# Editing a minibinder against a Mesorhizobium DUF4189 protein

The target is a DUF4189 domain-containing protein from Mesorhizobium.

Target sequence: MAGSQGDKRFPPTLPDSPKDPCTKAWKAYVAAGGHSAYAITPYSRVRDIFVICGSSLNAKTQAAAEEKAMASCVRTRDSYKGKINIGGVCEIAASK

Starting binder sequence: ENYIEVTEEEYKEAKKIAKEMIKIAKENPDIIDISQIMFKVKFNGGGKKKIIDTEDIIKELEEE

All the complexes here are computed models, so both the structures and the binding outcomes are predictions rather than measurements.

## Candidate 1: I4N

With I4N in place, predicted binding is about the same as for the starting sequence, which remains the working design. Binder I4 sits in the N-terminal loop and rests against target Y43 and R45. Asparagine gives up that packing and instead hydrogen-bonds to the backbone of target V46. The new polar contact may roughly pay for the lost nonpolar ones.

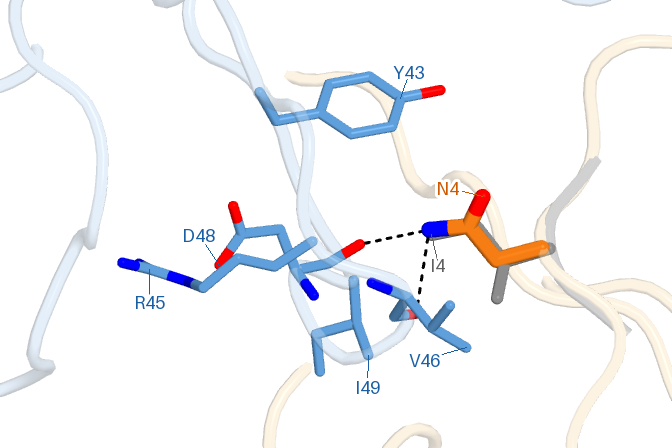
I4N near target Y43, R45 and V46, with the old side chain in gray, the new one in orange and target residues in blue. Only one of the repeated predictions is pictured each time, with dashes for its possible hydrogen bonds; only those that persist from model to model count as bonds in the text.

## Candidate 2: Q36F

Q36F is predicted to weaken binding severely and is dropped. Binder Q36, just before the first strand, pairs its backbone with target C53, while its side chain hydrogen-bonds to target C53, S72 and T76. With phenylalanine, the binder has no reliable modelled placement, so there are no new contacts to compare. An aromatic ring cannot replace the amide's hydrogen bonds, and it may also be too bulky here.

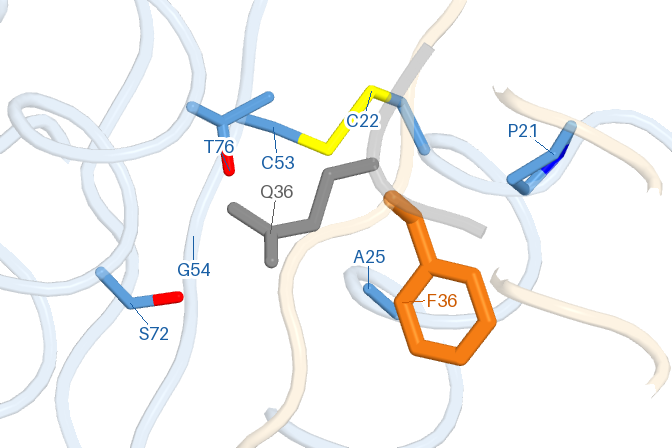
Q36F with target C53, S72 and T76.

## Candidate 3: M21L/I24V

Judged against the working design, the M21L/I24V variant's predicted hold on the target is neither firmer nor looser, and neither edit is kept. Both positions lie in the binder's first helix. Leucine reproduces methionine's contacts with target F50, Y80 and I84. The shorter V24 still reaches target Y80 but loses K83, while binder K40 picks up target I49. This helix face seems to tolerate modest hydrophobic swaps.

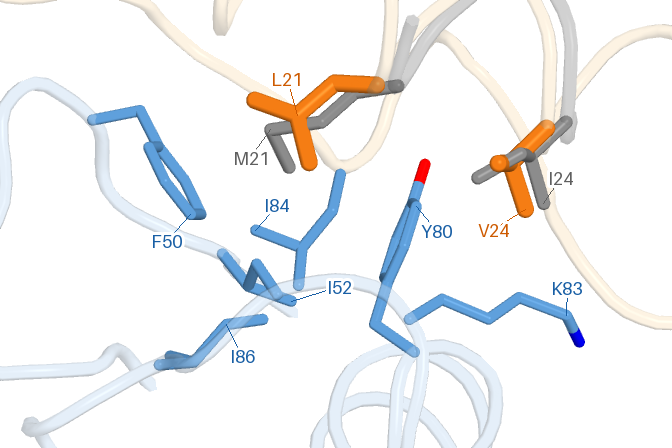
M21L/I24V beside target F50, Y80, K83 and I84.

## Candidate 4: Q36L/T54L

Predicted affinity for Q36L/T54L is badly compromised, so the working design stands. Leucine removes the hydrogen-bonding amide of binder Q36, whereas T54, in the binder's second helix, only grazes target P21 to begin with. The variant's position on the target is too uncertain to read contacts from. Given Q36F, position 36 is the likelier cause, but a contribution from T54L cannot be excluded.

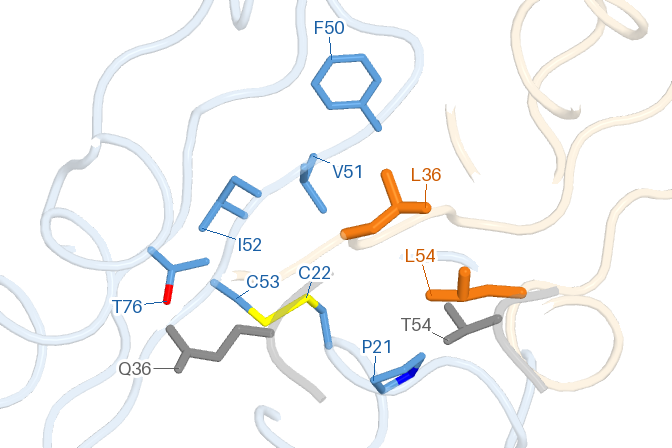
Q36L/T54L with target P21, C53 and T76.

## Candidate 5: M38A

With M38A in place, binding is expected to be about as strong as for the working design, which keeps methionine. M38, on the binder's first strand, lies against target L14, P15, D20, C22 and V51. Alanine retains P15 and C22, along with the backbone hydrogen bond to V51. Losing so much side chain at no clear cost suggests that the backbone pairing matters more here than methionine's reach.

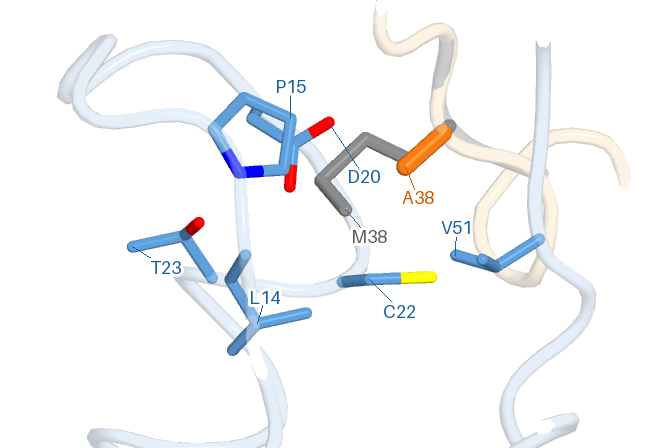
M38A among target L14, P15, D20, C22 and V51.

## Candidate 6: K40I

K40I improves predicted binding and joins the working design. Binder K40, in the loop after the first strand, touches target Y43 and V51 and hydrogen-bonds to the backbone of target T13. Isoleucine loses that bond but extends the packing to target P15, D48, I49 and F50, keeping the backbone pairing with I49. Binder I37 also gains contact with target I52. A branched, uncharged side chain probably suits this largely nonpolar patch better than lysine, whose charge is costly to shield from water.

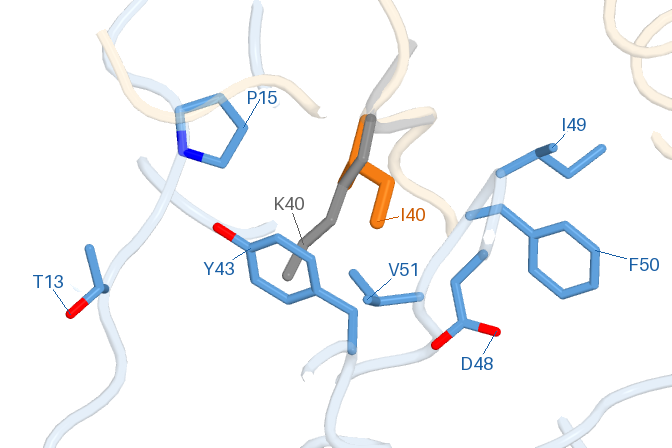
K40I with target T13, P15, Y43, I49, F50 and V51.

## Candidate 7: I4V

Compared with the working design, now carrying K40I, the I4V variant is predicted to hold the target about equally well, and it is not adopted. In this background, binder I4 touches target Y43, while valine touches both Y43 and R45. Together with I4N, this suggests that the loop position has no strict need for isoleucine.

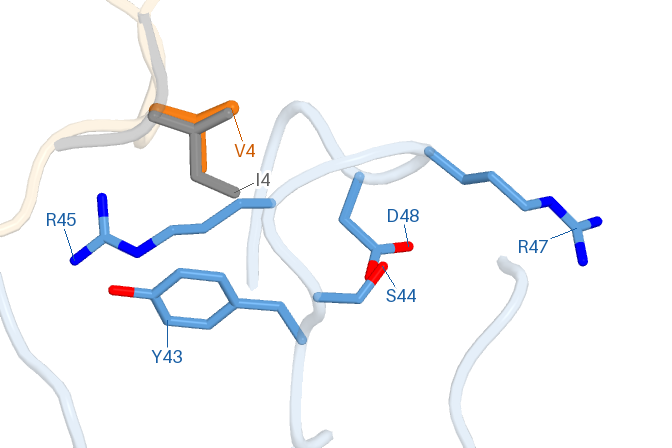
I4V beside target Y43 and R45.

## Candidate 8: M38Y

Computed affinity for M38Y is compromised, so methionine stays. Tyrosine keeps the strand's backbone bond to target V51 and most of the packing, though not target P21. Elsewhere, binder Y3 loses its hydrogen bond to target D20, binder I37 loses target I52, and binder I40 loses target P15. Since alanine is tolerated in the earlier background, the likely problem is a large, rigid ring unsettling its neighbours.

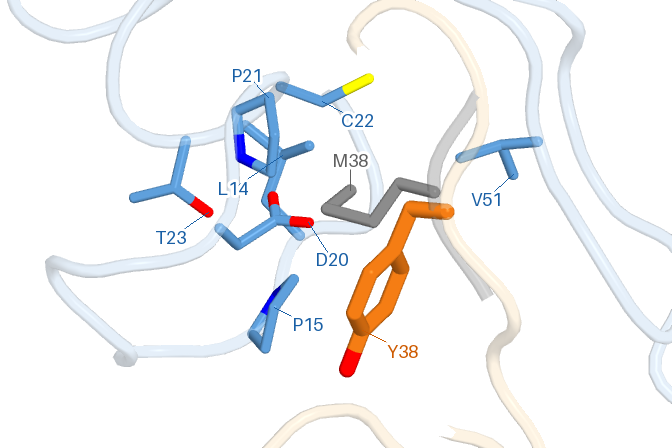
M38Y among target P15, D20, P21, C22 and V51.

## Candidate 9: N2D

With N2D in place, modelled binding is level with the working design, and N2 is retained. Both versions of this binder loop residue lie against target T13 and L14 and bond through their backbone to target Y43. Aspartate lacks asparagine's donor group and loses the hydrogen bond to the backbone of target L14. That bond apparently adds little on balance.

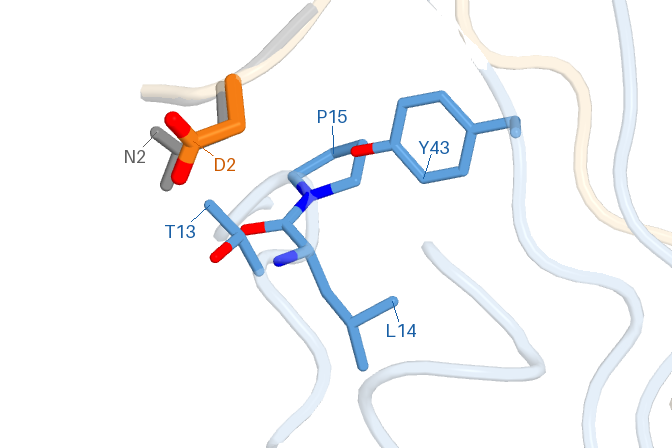
N2D near target T13, L14 and Y43.

## Candidate 10: D33Y/I37Q

D33Y/I37Q sharply weakens predicted binding and is discarded. Binder D33 is a loop residue that only brushes target T76, while I37, on the first strand, nestles against target I52 and Y80. The variant yields no trustworthy bound arrangement. Putting a polar amide into that hydrophobic contact is a plausible cause, but neither edit is tested alone.

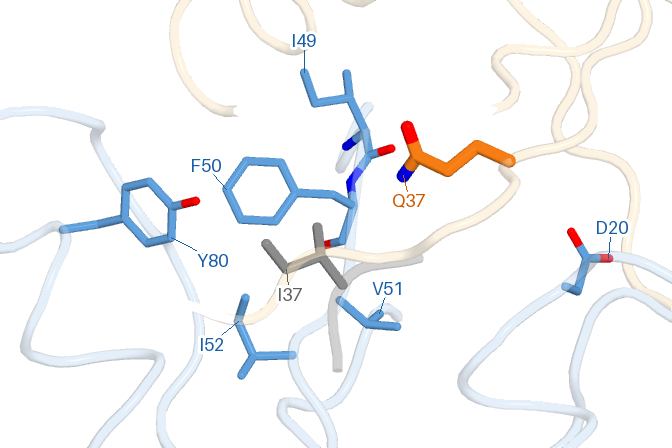
I37Q with target F50, I52 and Y80.

## Candidate 11: M21I

Set against the working design, the M21I variant's computed grip is neither tighter nor looser, so M21 remains. Isoleucine preserves the helix's packing against target F50, Y80 and I84 and the hydrogen bond from its backbone to Y80. Binder I37 loses target I52 without an evident penalty. Hydrophobic character seems more important at position 21 than exact shape.

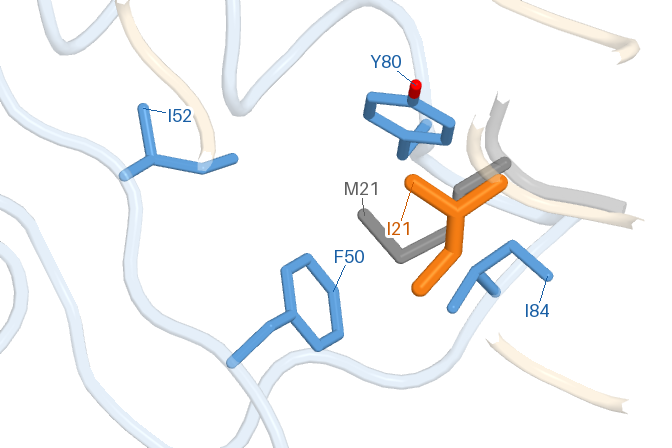
M21I beside target F50, Y80 and I84.

## Candidate 12: I24L

Expected affinity for I24L is essentially unaltered, and the edit is left out. In the current model, binder I24 reaches from the first helix to target Y80, K83 and I84. Leucine keeps Y80 and K83 but misses I84. Isoleucine, leucine and the earlier valine all meet target Y80, so the other contacts may be dispensable.

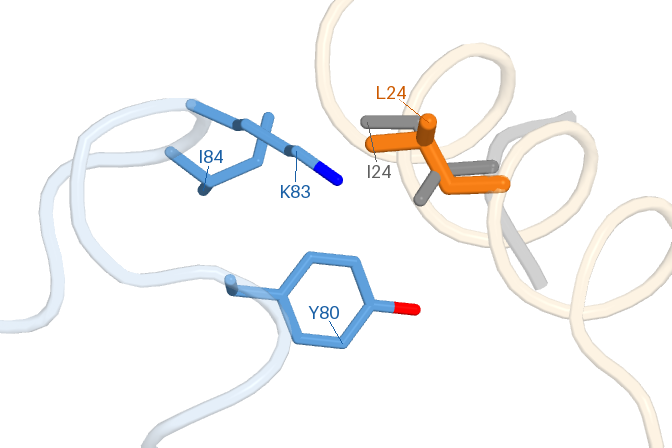
I24L near target Y80, K83 and I84.

## Candidate 13: M21L

With M21L in place, predicted binding again matches the working design, which stays as it is. This time leucine comes without I24V and in the K40I background. Like methionine, it covers target F50, Y80 and I84, although binder I37 slips away from target I52. The result supports the idea that several medium-sized hydrophobic side chains serve equally well here.

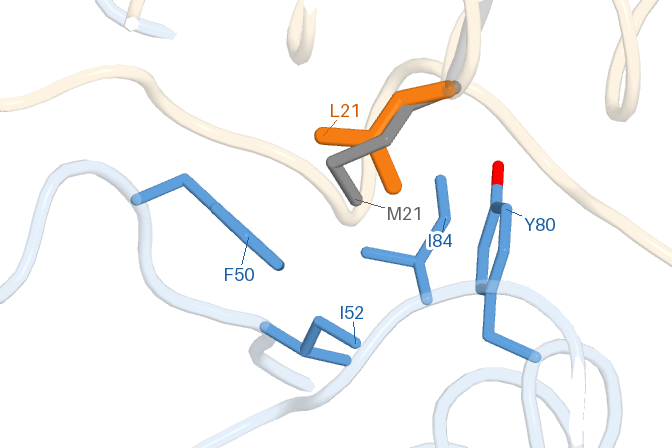
M21L with target F50, I52, Y80 and I84.

## Candidate 14: E1S

E1S is predicted to improve binding and is carried forward alongside K40I. Position 1 is the tip of the binder's N-terminal loop, and neither glutamate nor serine makes a persistent contact with the target. The edit removes a negative charge and shortens the side chain, but the contacts do not explain the gain.

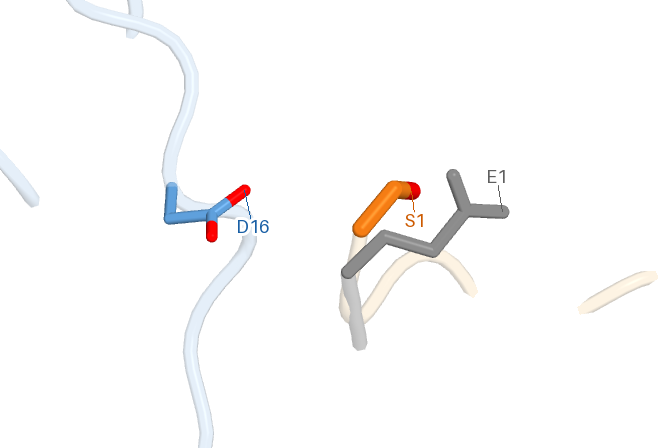
E1S shown with target D16.

## Candidate 15: E20K/F39W

Judged against the working design, the E20K/F39W variant's predicted hold is firmer, and both edits are adopted. In the binder's first helix, K20 keeps glutamate's contact with target I84 and adds a hydrogen bond to the backbone of target K83. Lysine can donate to a backbone carbonyl, which a carboxylate cannot. On the first strand, W39 meets target F50 as phenylalanine does, but offers a broader ring system. Either edit, or both, could account for the gain.

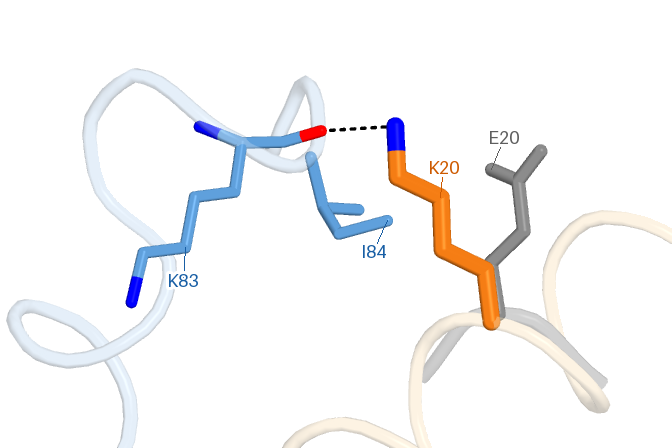
E20K beside target K83 and I84.

## Candidate 16: I40K

Predicted affinity drops with I40K, so isoleucine stays. Restoring the binder's original lysine preserves the backbone bond to target I49 but loses packing against target P15, D48 and I49. Binder Y3 also loses its hydrogen bond to target D20, and binder M38 trades target P21 for L14. The reversal indicates that isoleucine's advantage persists in the newer background, probably through fuller nonpolar packing.

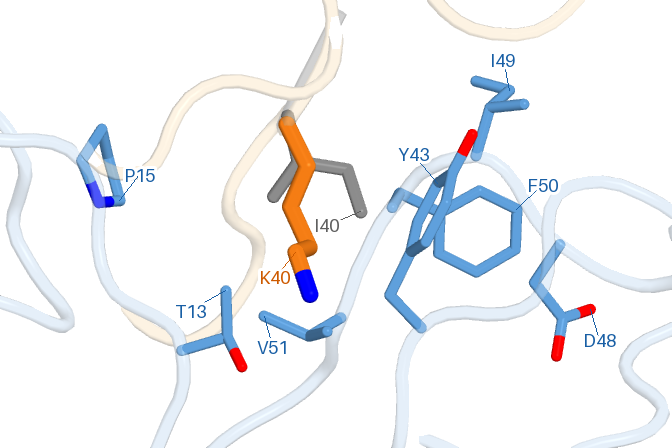
I40K among target P15, Y43, D48, I49, F50 and V51.

## Candidate 17: Q36V/I40M

With Q36V/I40M in place, modelled binding is far weaker than for the working design, and the pair is rejected. Binder V36 keeps the backbone pairing with target C53 and still touches C53 and T76. However, it loses glutamine's side-chain hydrogen bonds to target C53, S72, T76 and, in this background, R75. Binder M40 keeps all of isoleucine's contacts except target D48. The lost polar network is the likelier cause, consistent with the other Q36 variants, though I40M may contribute.

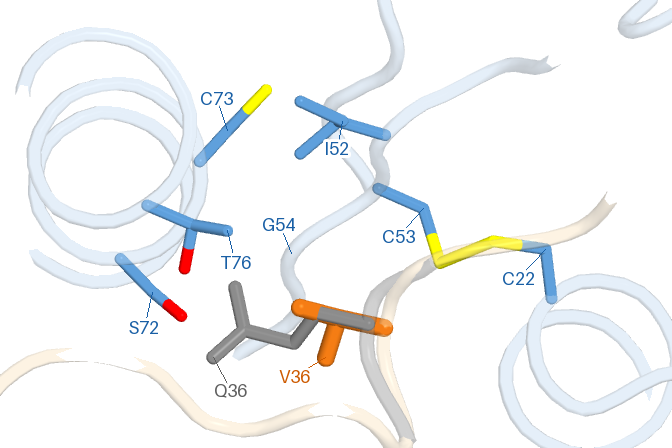
Q36V with target C53, S72 and T76.

## Candidate 18: I17D

I17D weakens computed binding and is not kept. Binder I17, in the first helix, sits against target I49 and I84, whereas aspartate hardly reaches either. A short, charged side chain is a poor partner for these isoleucines, so lost hydrophobic packing probably explains the result. Binder I40 also loses its contact with target F50.

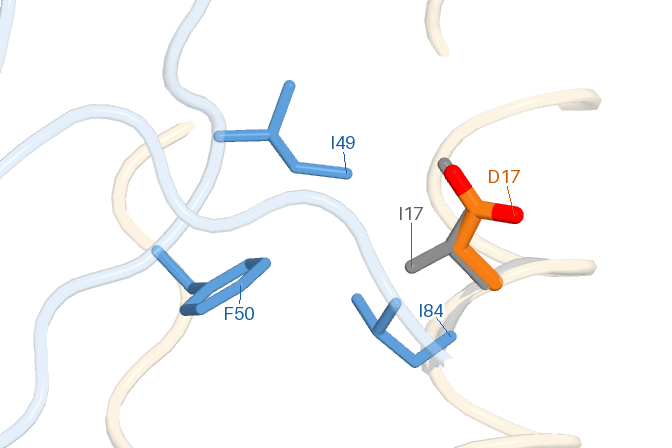
I17D near target I49, F50 and I84.

## Candidate 19: S35M

For S35M, predicted affinity is effectively unchanged, and serine remains. Binder S35, in the loop before the first strand, makes only glancing contact with target P21, C22 and C53. Methionine settles against P21, and the backbone of binder N2 gains a hydrogen bond to target Y43. Extra contacts need not bring a net benefit, perhaps because ordering a flexible side chain has its own cost.

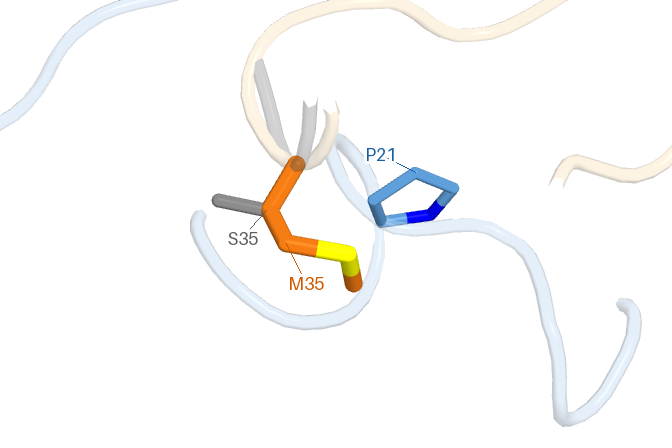
S35M beside target P21.

## What this target wants from a binder

The best design overall is candidate 15, which carries E1S/E20K/F39W/K40I. It is predicted to bind far better than the starting design, and its interface is modelled with confidence.

Final binder sequence: SNYIEVTEEEYKEAKKIAKKMIKIAKENPDIIDISQIMWIVKFNGGGKKKIIDTEDIIKELEEE

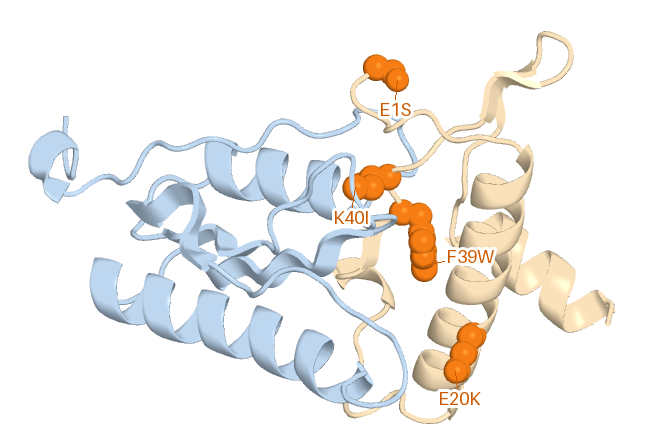
The whole final complex, with the target in pale blue, the binder in pale orange and the side chains that differ from the start as orange spheres.

The predictions favor a binder whose positions 36, 38 and 40 pair backbone to backbone with target C53, V51 and I49. Along that stretch, they favor glutamine at 36, where it can hydrogen-bond to target C53, S72, R75 and T76, and isoleucine at 40, against the patch around target Y43, F50 and V51. Position 38 accepts methionine or alanine. Position 37 is probably best left hydrophobic, and position 39 presents an aromatic ring to target F50.

On the binder's first helix, the models favor a hydrophobic face at 17, 21 and 24, covering target I49, F50, Y80 and I84, with room for conservative swaps at 21 and 24. Binder K20 and W39 are supported only as a pair, and S1 is favored for reasons the contacts do not reveal. The edits tried at 2, 4 and 35 make little difference.

The predictions argue against replacing the amide at 36 with a nonpolar group, putting aspartate at 17 or lysine at 40, and placing a bulky tyrosine at 38. A polar residue at 37 is also suspect, although that evidence comes only from a paired edit.